The starting design was a nanobody of 114 residues, modelled against the ribonuclease VapC from a bacterium of the Terrabacteria group. Nothing was measured experimentally: all structures and binding effects are computational predictions.

Target sequence: MKLVDANVLLYAVDRGAEHHRVAKAWLDAAIAGPETVLMPWVSLLAFVRLVTHPSVYEHPLQVGQALDVVDGWLAAAAVVAPEPDARHAARLRELLDATGRGGNLVNDAHLAALALAHRASVVTFHSDFGRFPGVTWERPD

Starting binder sequence: QVQLVESGGGLVQAGGSLRLSCAASGSISSFLAIGWYRQAPGKQRELVAAILLKDILTYADSVKGRFTLSRDNAKNTVYLQMNSLKPEDTAVYYCNVLDEGEYWGQGTQVTVSS

A model of the two together, with the target as the first chain:
Amino acid sequence: MKLVDANVLLYAVDRGAEHHRVAKAWLDAAIAGPETVLMPWVSLLAFVRLVTHPSVYEHPLQVGQALDVVDGWLAAAAVVAPEPDARHAARLRELLDATGRGGNLVNDAHLAALALAHRASVVTFHSDFGRFPGVTWERPD
Amino acid sequence: QVQLVESGGGLVQAGGSLRLSCAASGSISSFLAIGWYRQAPGKQRELVAAILLKDILTYADSVKGRFTLSRDNAKNTVYLQMNSLKPEDTAVYYCNVLDEGEYWGQGTQVTVSS
């Protein structure tokens, strides 16, 4: 299973972004492929907030356009939006204790905890996931 | 609430350089976005450059290739290196953070003389 970080989603849609082609090619292939693609709502909401924000883009999407993109992803047979299970808080505690840090790592620890629960690899352009014990991650190529 | 302090503005001749700093009271790696906006007299505030989701850099078309955004997470500071400055870059430059809410600094004046 693959669990998608928000930066992959944003790169896949933003045609002007540095890693657009790689992210789009990876995401299109993953969605059409046989392996389950986990799109957590923390990643989907970060995507929607950024692409619709006039402080972020000169030409932001309208909310309806951004949600149409999300609807398209969630309609794919391979795509599932995972929810935390009863052990989620315990996993967060273990991951954040191992780093000795909270604050800026809490959202990444949330993604890492979801990935552990599903035995998934986190797909991201950011390397901070290497600090979470037992978590595998990979960069789109 | 997030406190933002801009510095590094000033008067510079066309073709010159300035480096702006924005010091944040919270961790900059946890924000959804942090960046720079500017407002010239009689104009609307416009995006200059921003960091999204920790590492995605976005620039306004008018500054691409001339301005470079960088950060120091240990100091909770974002820098805007402005090279090849033009008179049309004259504005008040504001730091902005997008997190749970949207927060603005007080602004720093940049004046580019011909």

Residues are numbered sequentially along each chain, without an antibody numbering scheme. The binder's CDR2 loop sat at the centre of the interface, where Leu52, Leu53 and Ile56 covered a largely hydrophobic patch including the target's Leu10, Tyr11, Leu50, Val56 and Tyr57. CDR1 reached the target's Asn104 and Arg49, while CDR3 and the framework residue Tyr37 met the target loop carrying His53 and Ser55. Each variant was made from the best design so far, called the parent sequence, and every replacement was in the binder.

The first variant carried Lys54Arg, in CDR2. The lysine had formed a salt bridge with the target's Asp108 and rested against its His126. The predictions indicated that the replacement likely favored complex formation, and it was kept. Arginine preserved those contacts and added a hydrogen bond to the target's His126, while the binder's Ser27 settled against target Asn104. The broad guanidinium group probably helped by serving neighbouring partners at once.

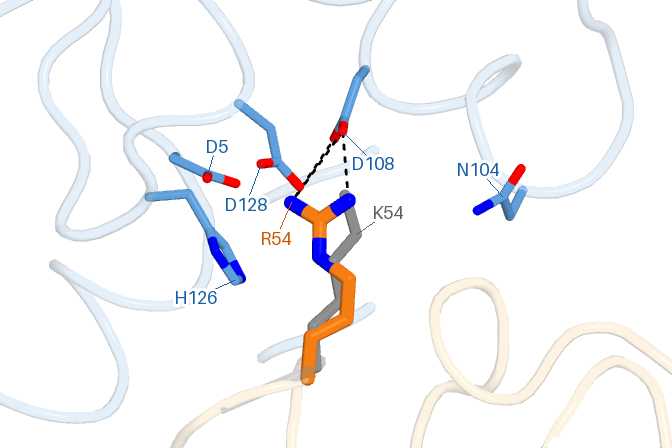
Lys54Arg is shown near target Asp108 and His126, with the old side chain gray, the new one orange and the target's residues blue. Dashes in these pictures mark polar contacts in a single prediction; the description keeps to bonds found in a majority of the models.

Leu32Trp, Arg54Asn and Glu102Asn came together. Leu32 in CDR1 had lain against the target's Ala46, Arg49 and Leu50, Arg54 had held its Asp108 and His126, and Glu102 in CDR3 had hydrogen-bonded to its Ser55. With these in place, the binder was predicted to fall far short of the parent sequence. It could not be placed reliably on the target. Crowding by tryptophan and loss of the salt bridge were both plausible causes.

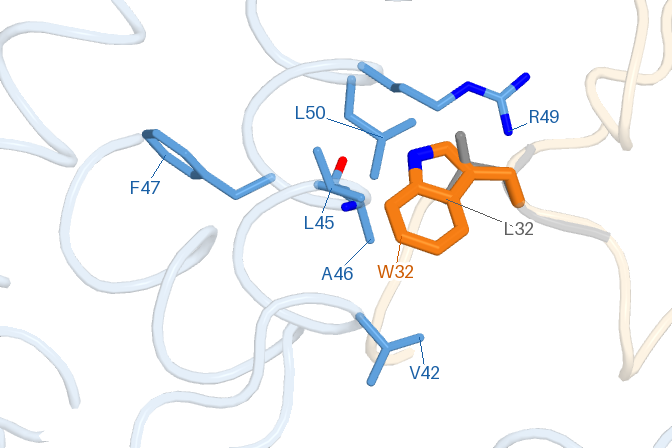
Leu32Trp is laid onto the earlier design's pose, beside target Ala46, Arg49 and Leu50.

Another variant combined Ser27Ile, Leu98Gln and Glu100Asp. Ser27 had hydrogen-bonded to the target's Asn104, and in CDR3, Leu98 had leaned on its His53 and Glu100 had grazed its Arg49. Relative to the parent sequence, the set seemed to disfavor the modelled complex. The binding geometry was uncertain, so losing a hydroxyl at 27 or a nonpolar surface at 98 remained only possible explanations.

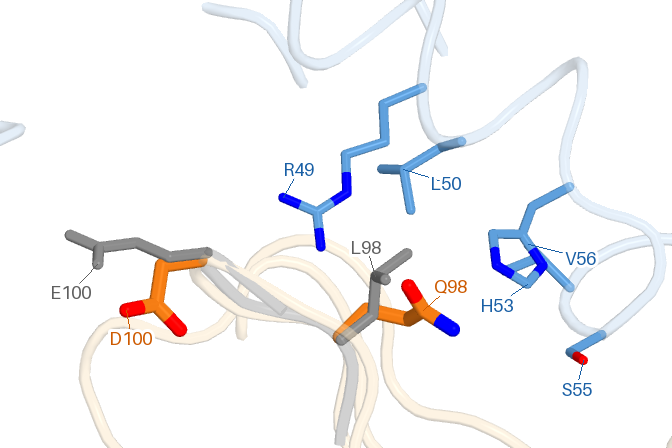
Leu98Gln and Glu100Asp are shown with target Arg49, His53 and Ser55.

Arg54Ser and Glu102Asp shortened the side chains that had reached the target's Asp108 and His126, and its Ser55, respectively. Against the parent sequence, predicted binding was far weaker, and no dependable structure emerged. Serine, like asparagine, cannot form a salt bridge, which suggested a need for positive charge at 54, although both variants also altered position 102.

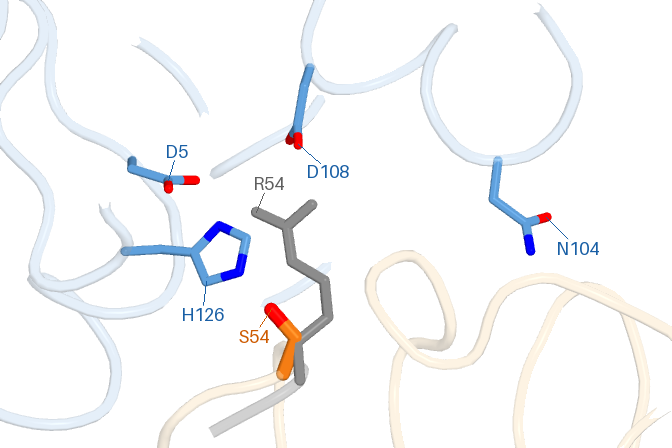
Arg54Ser is shown with target Asp108 and His126.

Leu98Ile was tried alone, at the residue resting on the target's His53. The best guess from the computation was that binding was about unchanged, and the parent sequence stayed. Isoleucine touched the same histidine, so this contact apparently tolerated a differently branched hydrophobic side chain.

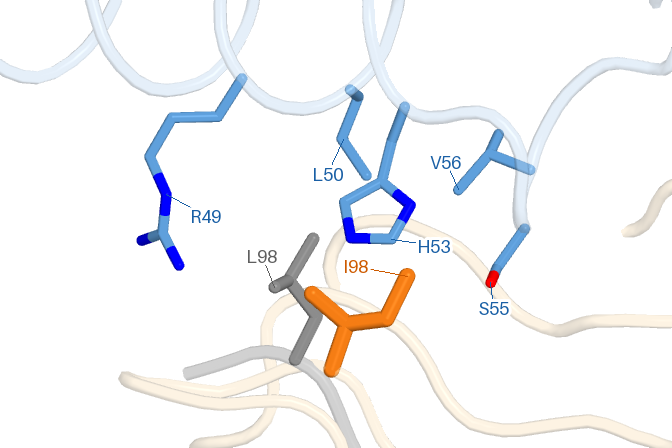
Leu98Ile is shown with target Arg49, His53 and Val56.

Next came Leu32Met, Leu98Val and Glu100Ile. Leu32 had covered the target helix at Ala46, Arg49 and Leu50, Leu98 had met target His53, and Glu100 had just reached target Arg49. Put simply, this binder was expected to stick less tightly. With no trustworthy model of the complex, the loss could not be traced to a contact.

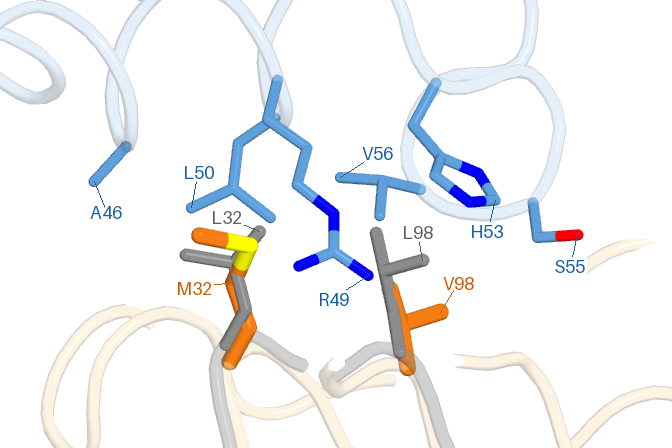
Leu32Met and Leu98Val are shown with target Ala46, Arg49, Leu50 and His53.

Thr58Asn changed a CDR2 residue that had only brushed the target's Val56. By prediction it likely favored complex formation, and it joined the parent sequence. Asparagine hydrogen-bonded to the backbone of target Val56 and lay against target Tyr57. In the framework, Leu47 also gained contact with that tyrosine, and Asp61 made a backbone hydrogen bond with target Glu58. The amide, reaching farther than threonine's hydroxyl, may have drawn this side of the binder onto the target loop.

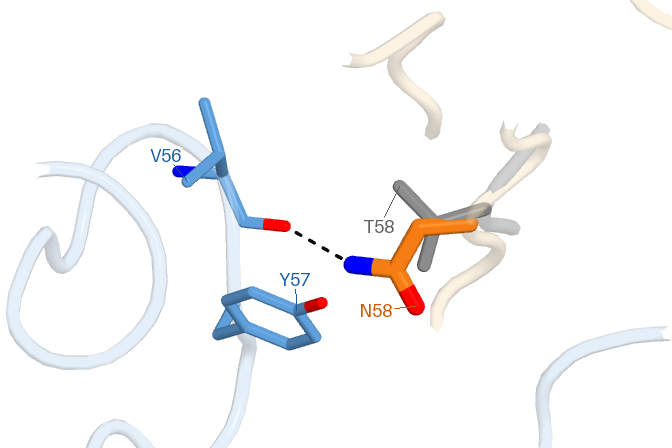
Thr58Asn is shown with target Val56 and Tyr57.

Ala33Glu was paired with Leu53Gly. Ala33 in CDR1 had lightly touched the target's Leu50 and Val56, whereas Leu53 had nestled among its Ala6, Asn7, Leu10 and Leu50 and made a backbone hydrogen bond with its His126. With both in place, the binder greatly underperformed the parent sequence in the predictions and had no well-defined position. Glycine probably emptied a hydrophobic pocket and loosened the loop, and glutamate may have pushed a charge against nonpolar surface.

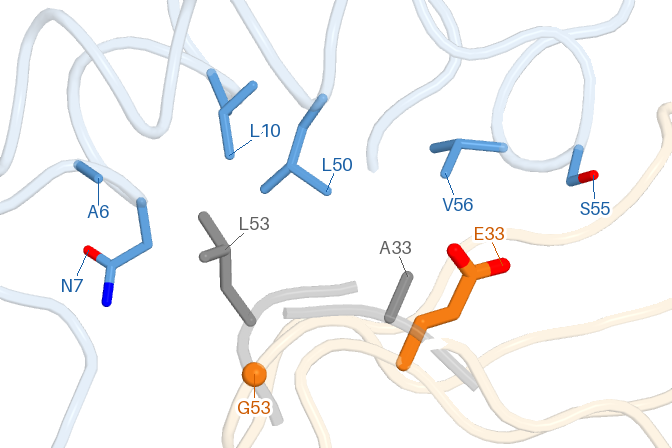
Leu53Gly and Ala33Glu are shown with target Ala6, Asn7, Leu10, Leu50 and Val56.

Ile56Leu exchanged isomers at a residue lying against the target's Asn7, Leu10 and Tyr11. Relative to the parent sequence, it seemed to disfavor the computed complex strongly. Leucine still touched target Leu10 and Tyr11 but no longer Asn7. Isoleucine branches closer to the backbone, and that shape probably fitted this helix better, though the contact change was modest for so large an effect.

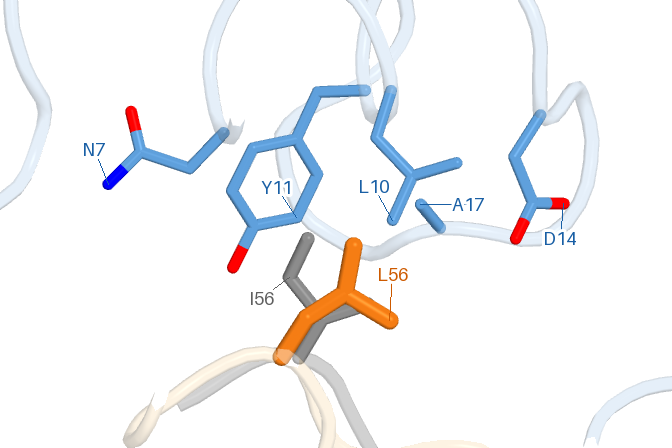
Ile56Leu is shown with target Asn7, Leu10 and Tyr11.

Leu52Ile and Asn58Gln followed. Leu52 had touched the target's Leu10, Leu50, Val56 and Tyr57, and Asn58 had bonded to the backbone of that valine. Compared with the parent sequence, modelled binding was weaker. Ile52 missed target Leu10, Gln58 kept target Tyr57 but lost the hydrogen bond, and the binder's Leu32 left target Ala46. Glutamine's extra methylene may have put its amide out of register, but neither replacement was isolated.

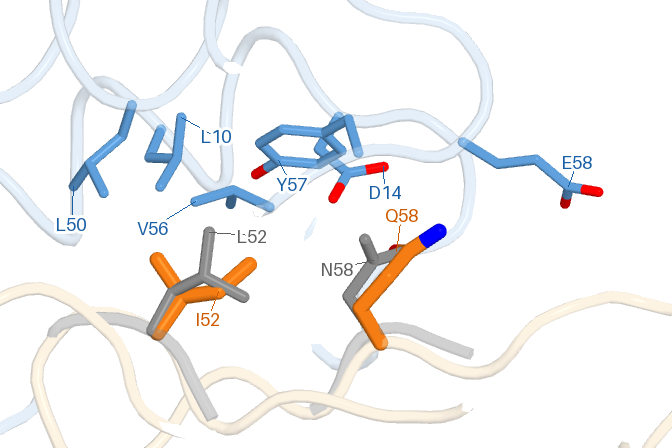
Leu52Ile and Asn58Gln are shown with target Leu10, Leu50, Val56 and Tyr57.

Ser30Asp, Leu32Phe and Leu52Tyr altered a serine next to the target's Asn104 and the leucines that flanked its Leu50. The computed expectation was that they weakened binding greatly. No reliable arrangement of the chains was found. The aromatic rings may have been too bulky, as suspected for tryptophan at 32, though the new charge could also have contributed.

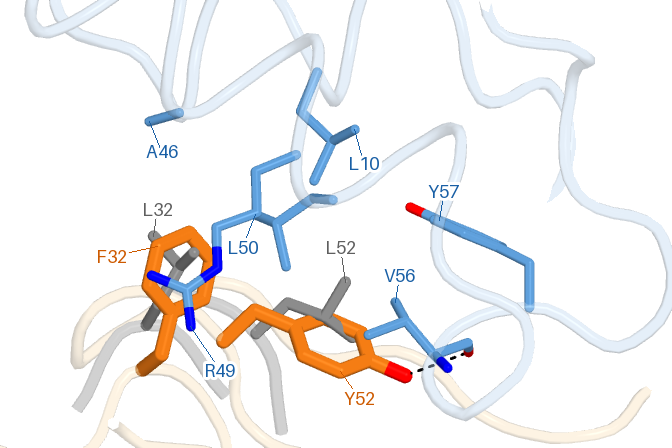
Leu52Tyr and Leu32Phe are shown with target Leu10, Arg49, Leu50 and Tyr57.

Ala33Lys came with Asp99Gln. Ala33 had sat at the edge of the target's Leu50 and Val56, and Asp99 in CDR3 had made a backbone hydrogen bond with its Arg49. In plain terms, the pair was predicted to loosen the binder's grip. Lys33 hydrogen-bonded to the backbone of target Ser55, but Gln99 scarcely reached target Arg49. The binder shifted, and its Ser30, Leu47 and Leu52 parted from target Asn104, Tyr57 and Leu10, respectively. Making room for lysine may have cost more than its hydrogen bond returned.

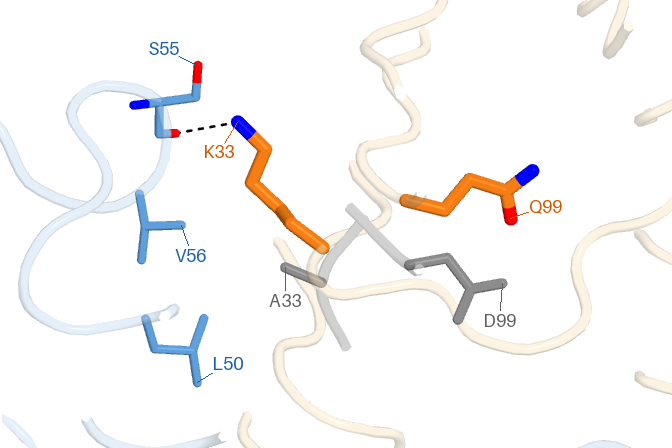
Ala33Lys and Asp99Gln are shown with target Leu50, Ser55 and Val56.

Leu52Val and Leu98Ser put smaller residues in place of the leucines on the target's hydrophobic patch and its His53. In the predictions they likely disfavored complex formation. Val52 retained target Leu50 and Val56 but lost Leu10 and Tyr57, Ser98 only skimmed target His53 and Ser55, and the binder's Leu32 lost target Ala46. The shorter side chains probably left the interface underfilled.

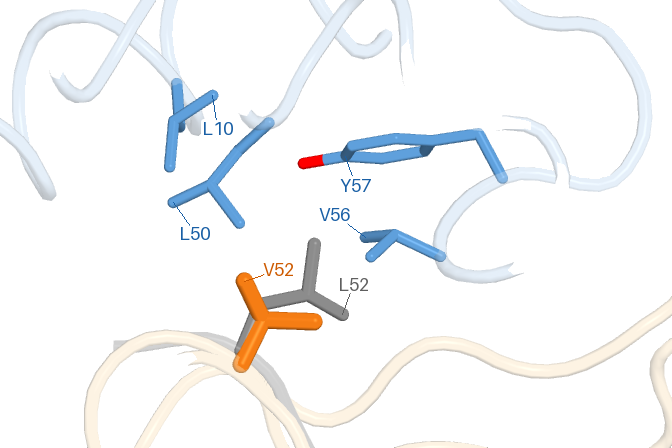
Leu52Val is shown with target Leu10, Leu50, Val56 and Tyr57.

Ser29Asp, Leu52Ile and Arg54Lys were then combined. Ser29 had been in faint contact with target Asn104, Leu52 had spanned the hydrophobic patch, and Arg54 had engaged target Asp108 and His126. With these in place, the binder was predicted to outperform the parent sequence, and all three were carried forward. Lys54 gave up the histidine hydrogen bond but bridged target Asp108 and Asp128, and Ile52 this time kept all of leucine's partners. The binder's Ser30 gained a hydrogen bond to target Asn104, and its Leu98 and Glu100 engaged target Arg49, although its Leu32 lost target Ala46. Asp29 sat near the like charge of target Asp128, so the set may have succeeded despite one of its members.

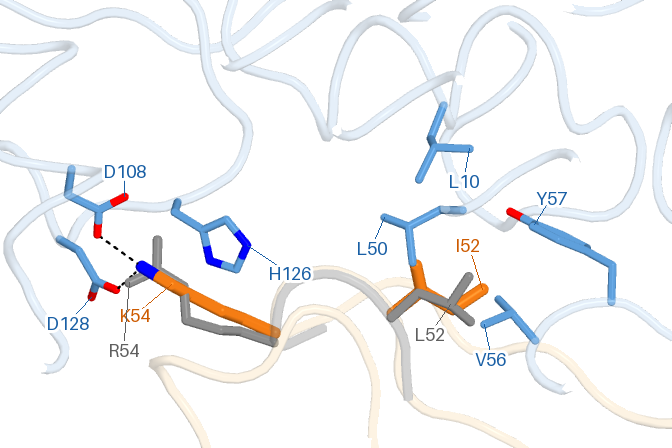
Leu52Ile and Arg54Lys are shown with target Leu10, Leu50, Asp108 and Asp128.

Ile52Leu and Asp55Ala both fell in CDR2. Ile52 had occupied the hydrophobic patch, and Asp55 had hydrogen-bonded to the target's Tyr11 and His126. Relative to the parent sequence, the pair appeared to disfavor the predicted complex heavily. Leu52 kept the same partners, but Ala55 merely rested on target His126. The binder's Leu32 regained target Ala46, while its Leu47 and Asp61 lost contacts at target Tyr57 and Glu58. Since leucine had served at 52 before, removing the carboxylate was the likelier cause, though it was not tested alone.

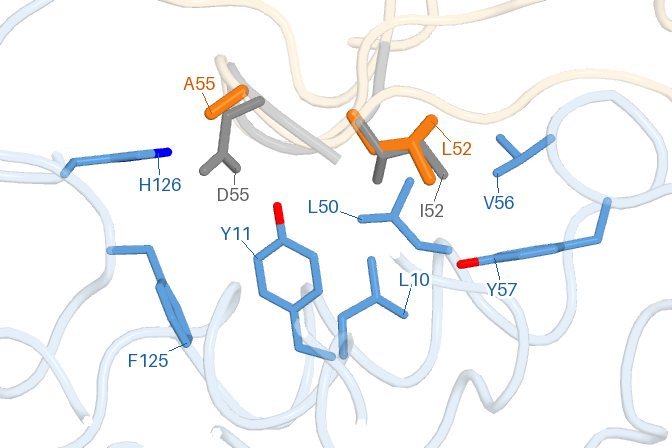
Ile52Leu and Asp55Ala are shown with target Leu10, Tyr11, Tyr57 and His126.

Asn58Gly and Leu98Ser replaced the asparagine at the target's Val56 and Tyr57 and the leucine on its Arg49 and His53. Set against the parent sequence, computed binding was much weaker, and the binder's placement was unresolved. Removing a hydrogen bond and a hydrophobic contact together may have released both ends of that target loop.

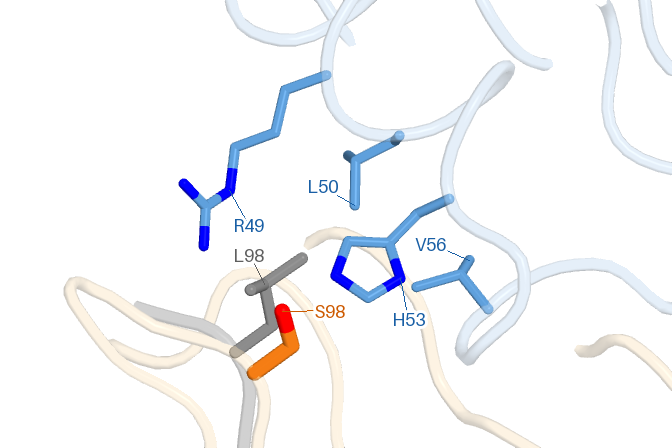
Leu98Ser is shown with target Arg49 and His53.

Leu32Glu was tried with Lys54Arg. Leu32 had lain on the target's Arg49 and Leu50, and Lys54 had paired with its Asp108 and Asp128. The computational estimate was that the pair strengthened binding, and both entered the parent sequence. Glu32 kept leucine's contacts and added a salt bridge to target Arg49. Arg54 held target Asp108 and traded Asp128 for a hydrogen bond to His126, while the binder's Ser30 and Leu98 lost target Asn104 and Arg49, respectively. Glutamate plausibly suited this site because its methylenes could pack while its tip met the positive charge, but its share of the gain was not isolated.

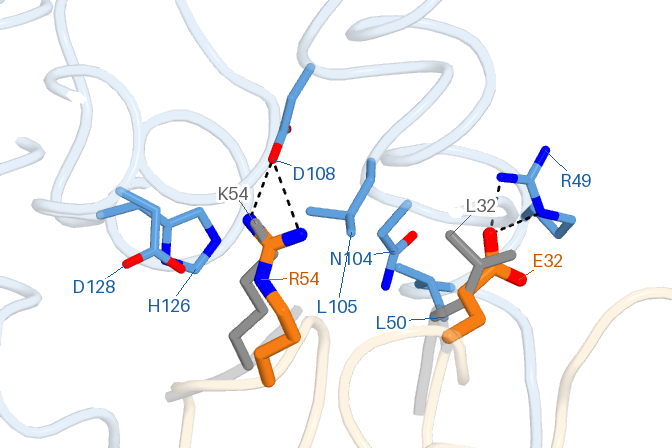
Lys54Arg and Leu32Glu are shown with target Arg49, Leu50, Asp108 and His126.

Asp29Phe and Glu102Gln replaced an aspartate that had grazed the target's Asn104 and a glutamate that had hydrogen-bonded to its Ser55. Put simply, the binder was predicted to stick more tightly, and both were kept. Phe29 made a backbone hydrogen bond with target Asn104, and Gln102 had no lasting contact. Framework Leu47 gained target Ser55 and Val56, and Asp61 hydrogen-bonded to target His59, while Glu32 lost its packing against target Arg49 but kept the salt bridge. Removing negative charge near target Asp128 may have helped; the contacts showed no clear role for the ring itself.

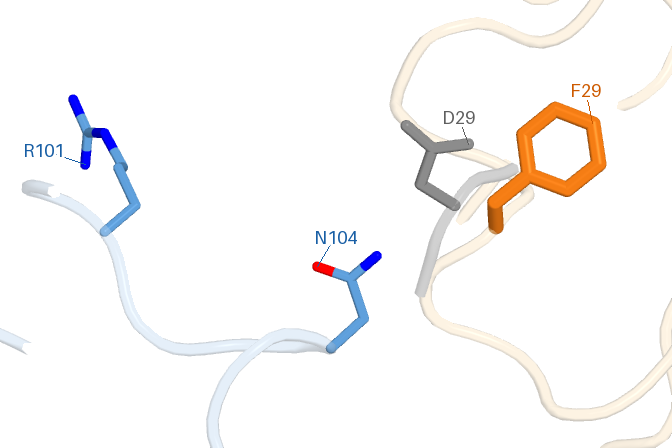
Asp29Phe is shown with target Arg101 and Asn104.

That variant was the best overall, with a confidently modelled interface and predicted binding far better than at the start. It differed from the starting design by Ser29Phe, Leu32Glu, Leu52Ile, Lys54Arg, Thr58Asn and Glu102Gln.

Final binder sequence: QVQLVESGGGLVQAGGSLRLSCAASGSIFSFEAIGWYRQAPGKQRELVAAIILRDILNYADSVKGRFTLSRDNAKNTVYLQMNSLKPEDTAVYYCNVLDEGQYWGQGTQVTVSS

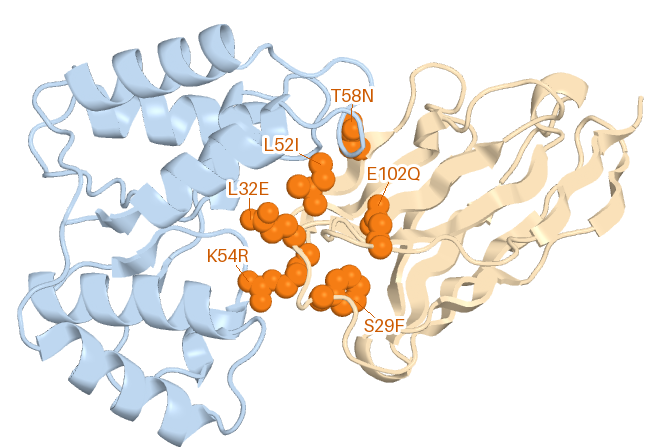
The whole final complex is shown with the target pale blue, the binder pale orange and the side chains that differ from the start as orange spheres.

The predictions favored a binder whose CDR2 carried the interface, with closely fitted aliphatic side chains on the patch around target Leu10 and Leu50: leucine or isoleucine at 52, leucine at 53, and isoleucine rather than leucine at 56. Around this core they favored arginine or lysine at 54 for target Asp108 and Asp128, aspartate at 55 for target Tyr11 and His126, and asparagine at 58 for the backbone of target Val56. Farther out, the preferred design offered Glu32 to target Arg49, Phe29 and Ser30 to target Asn104, and Tyr37, Leu47 and Leu98 to the target loop from His53 to Tyr57, with isoleucine about as good at 98.

Judging from variants with several replacements, the predictions argued against aromatic rings at 32 or 52, long charged side chains at 33, small residues at 52, 53 or 55, neutral ones at 54, glycine or glutamine at 58, and small or polar ones at 98.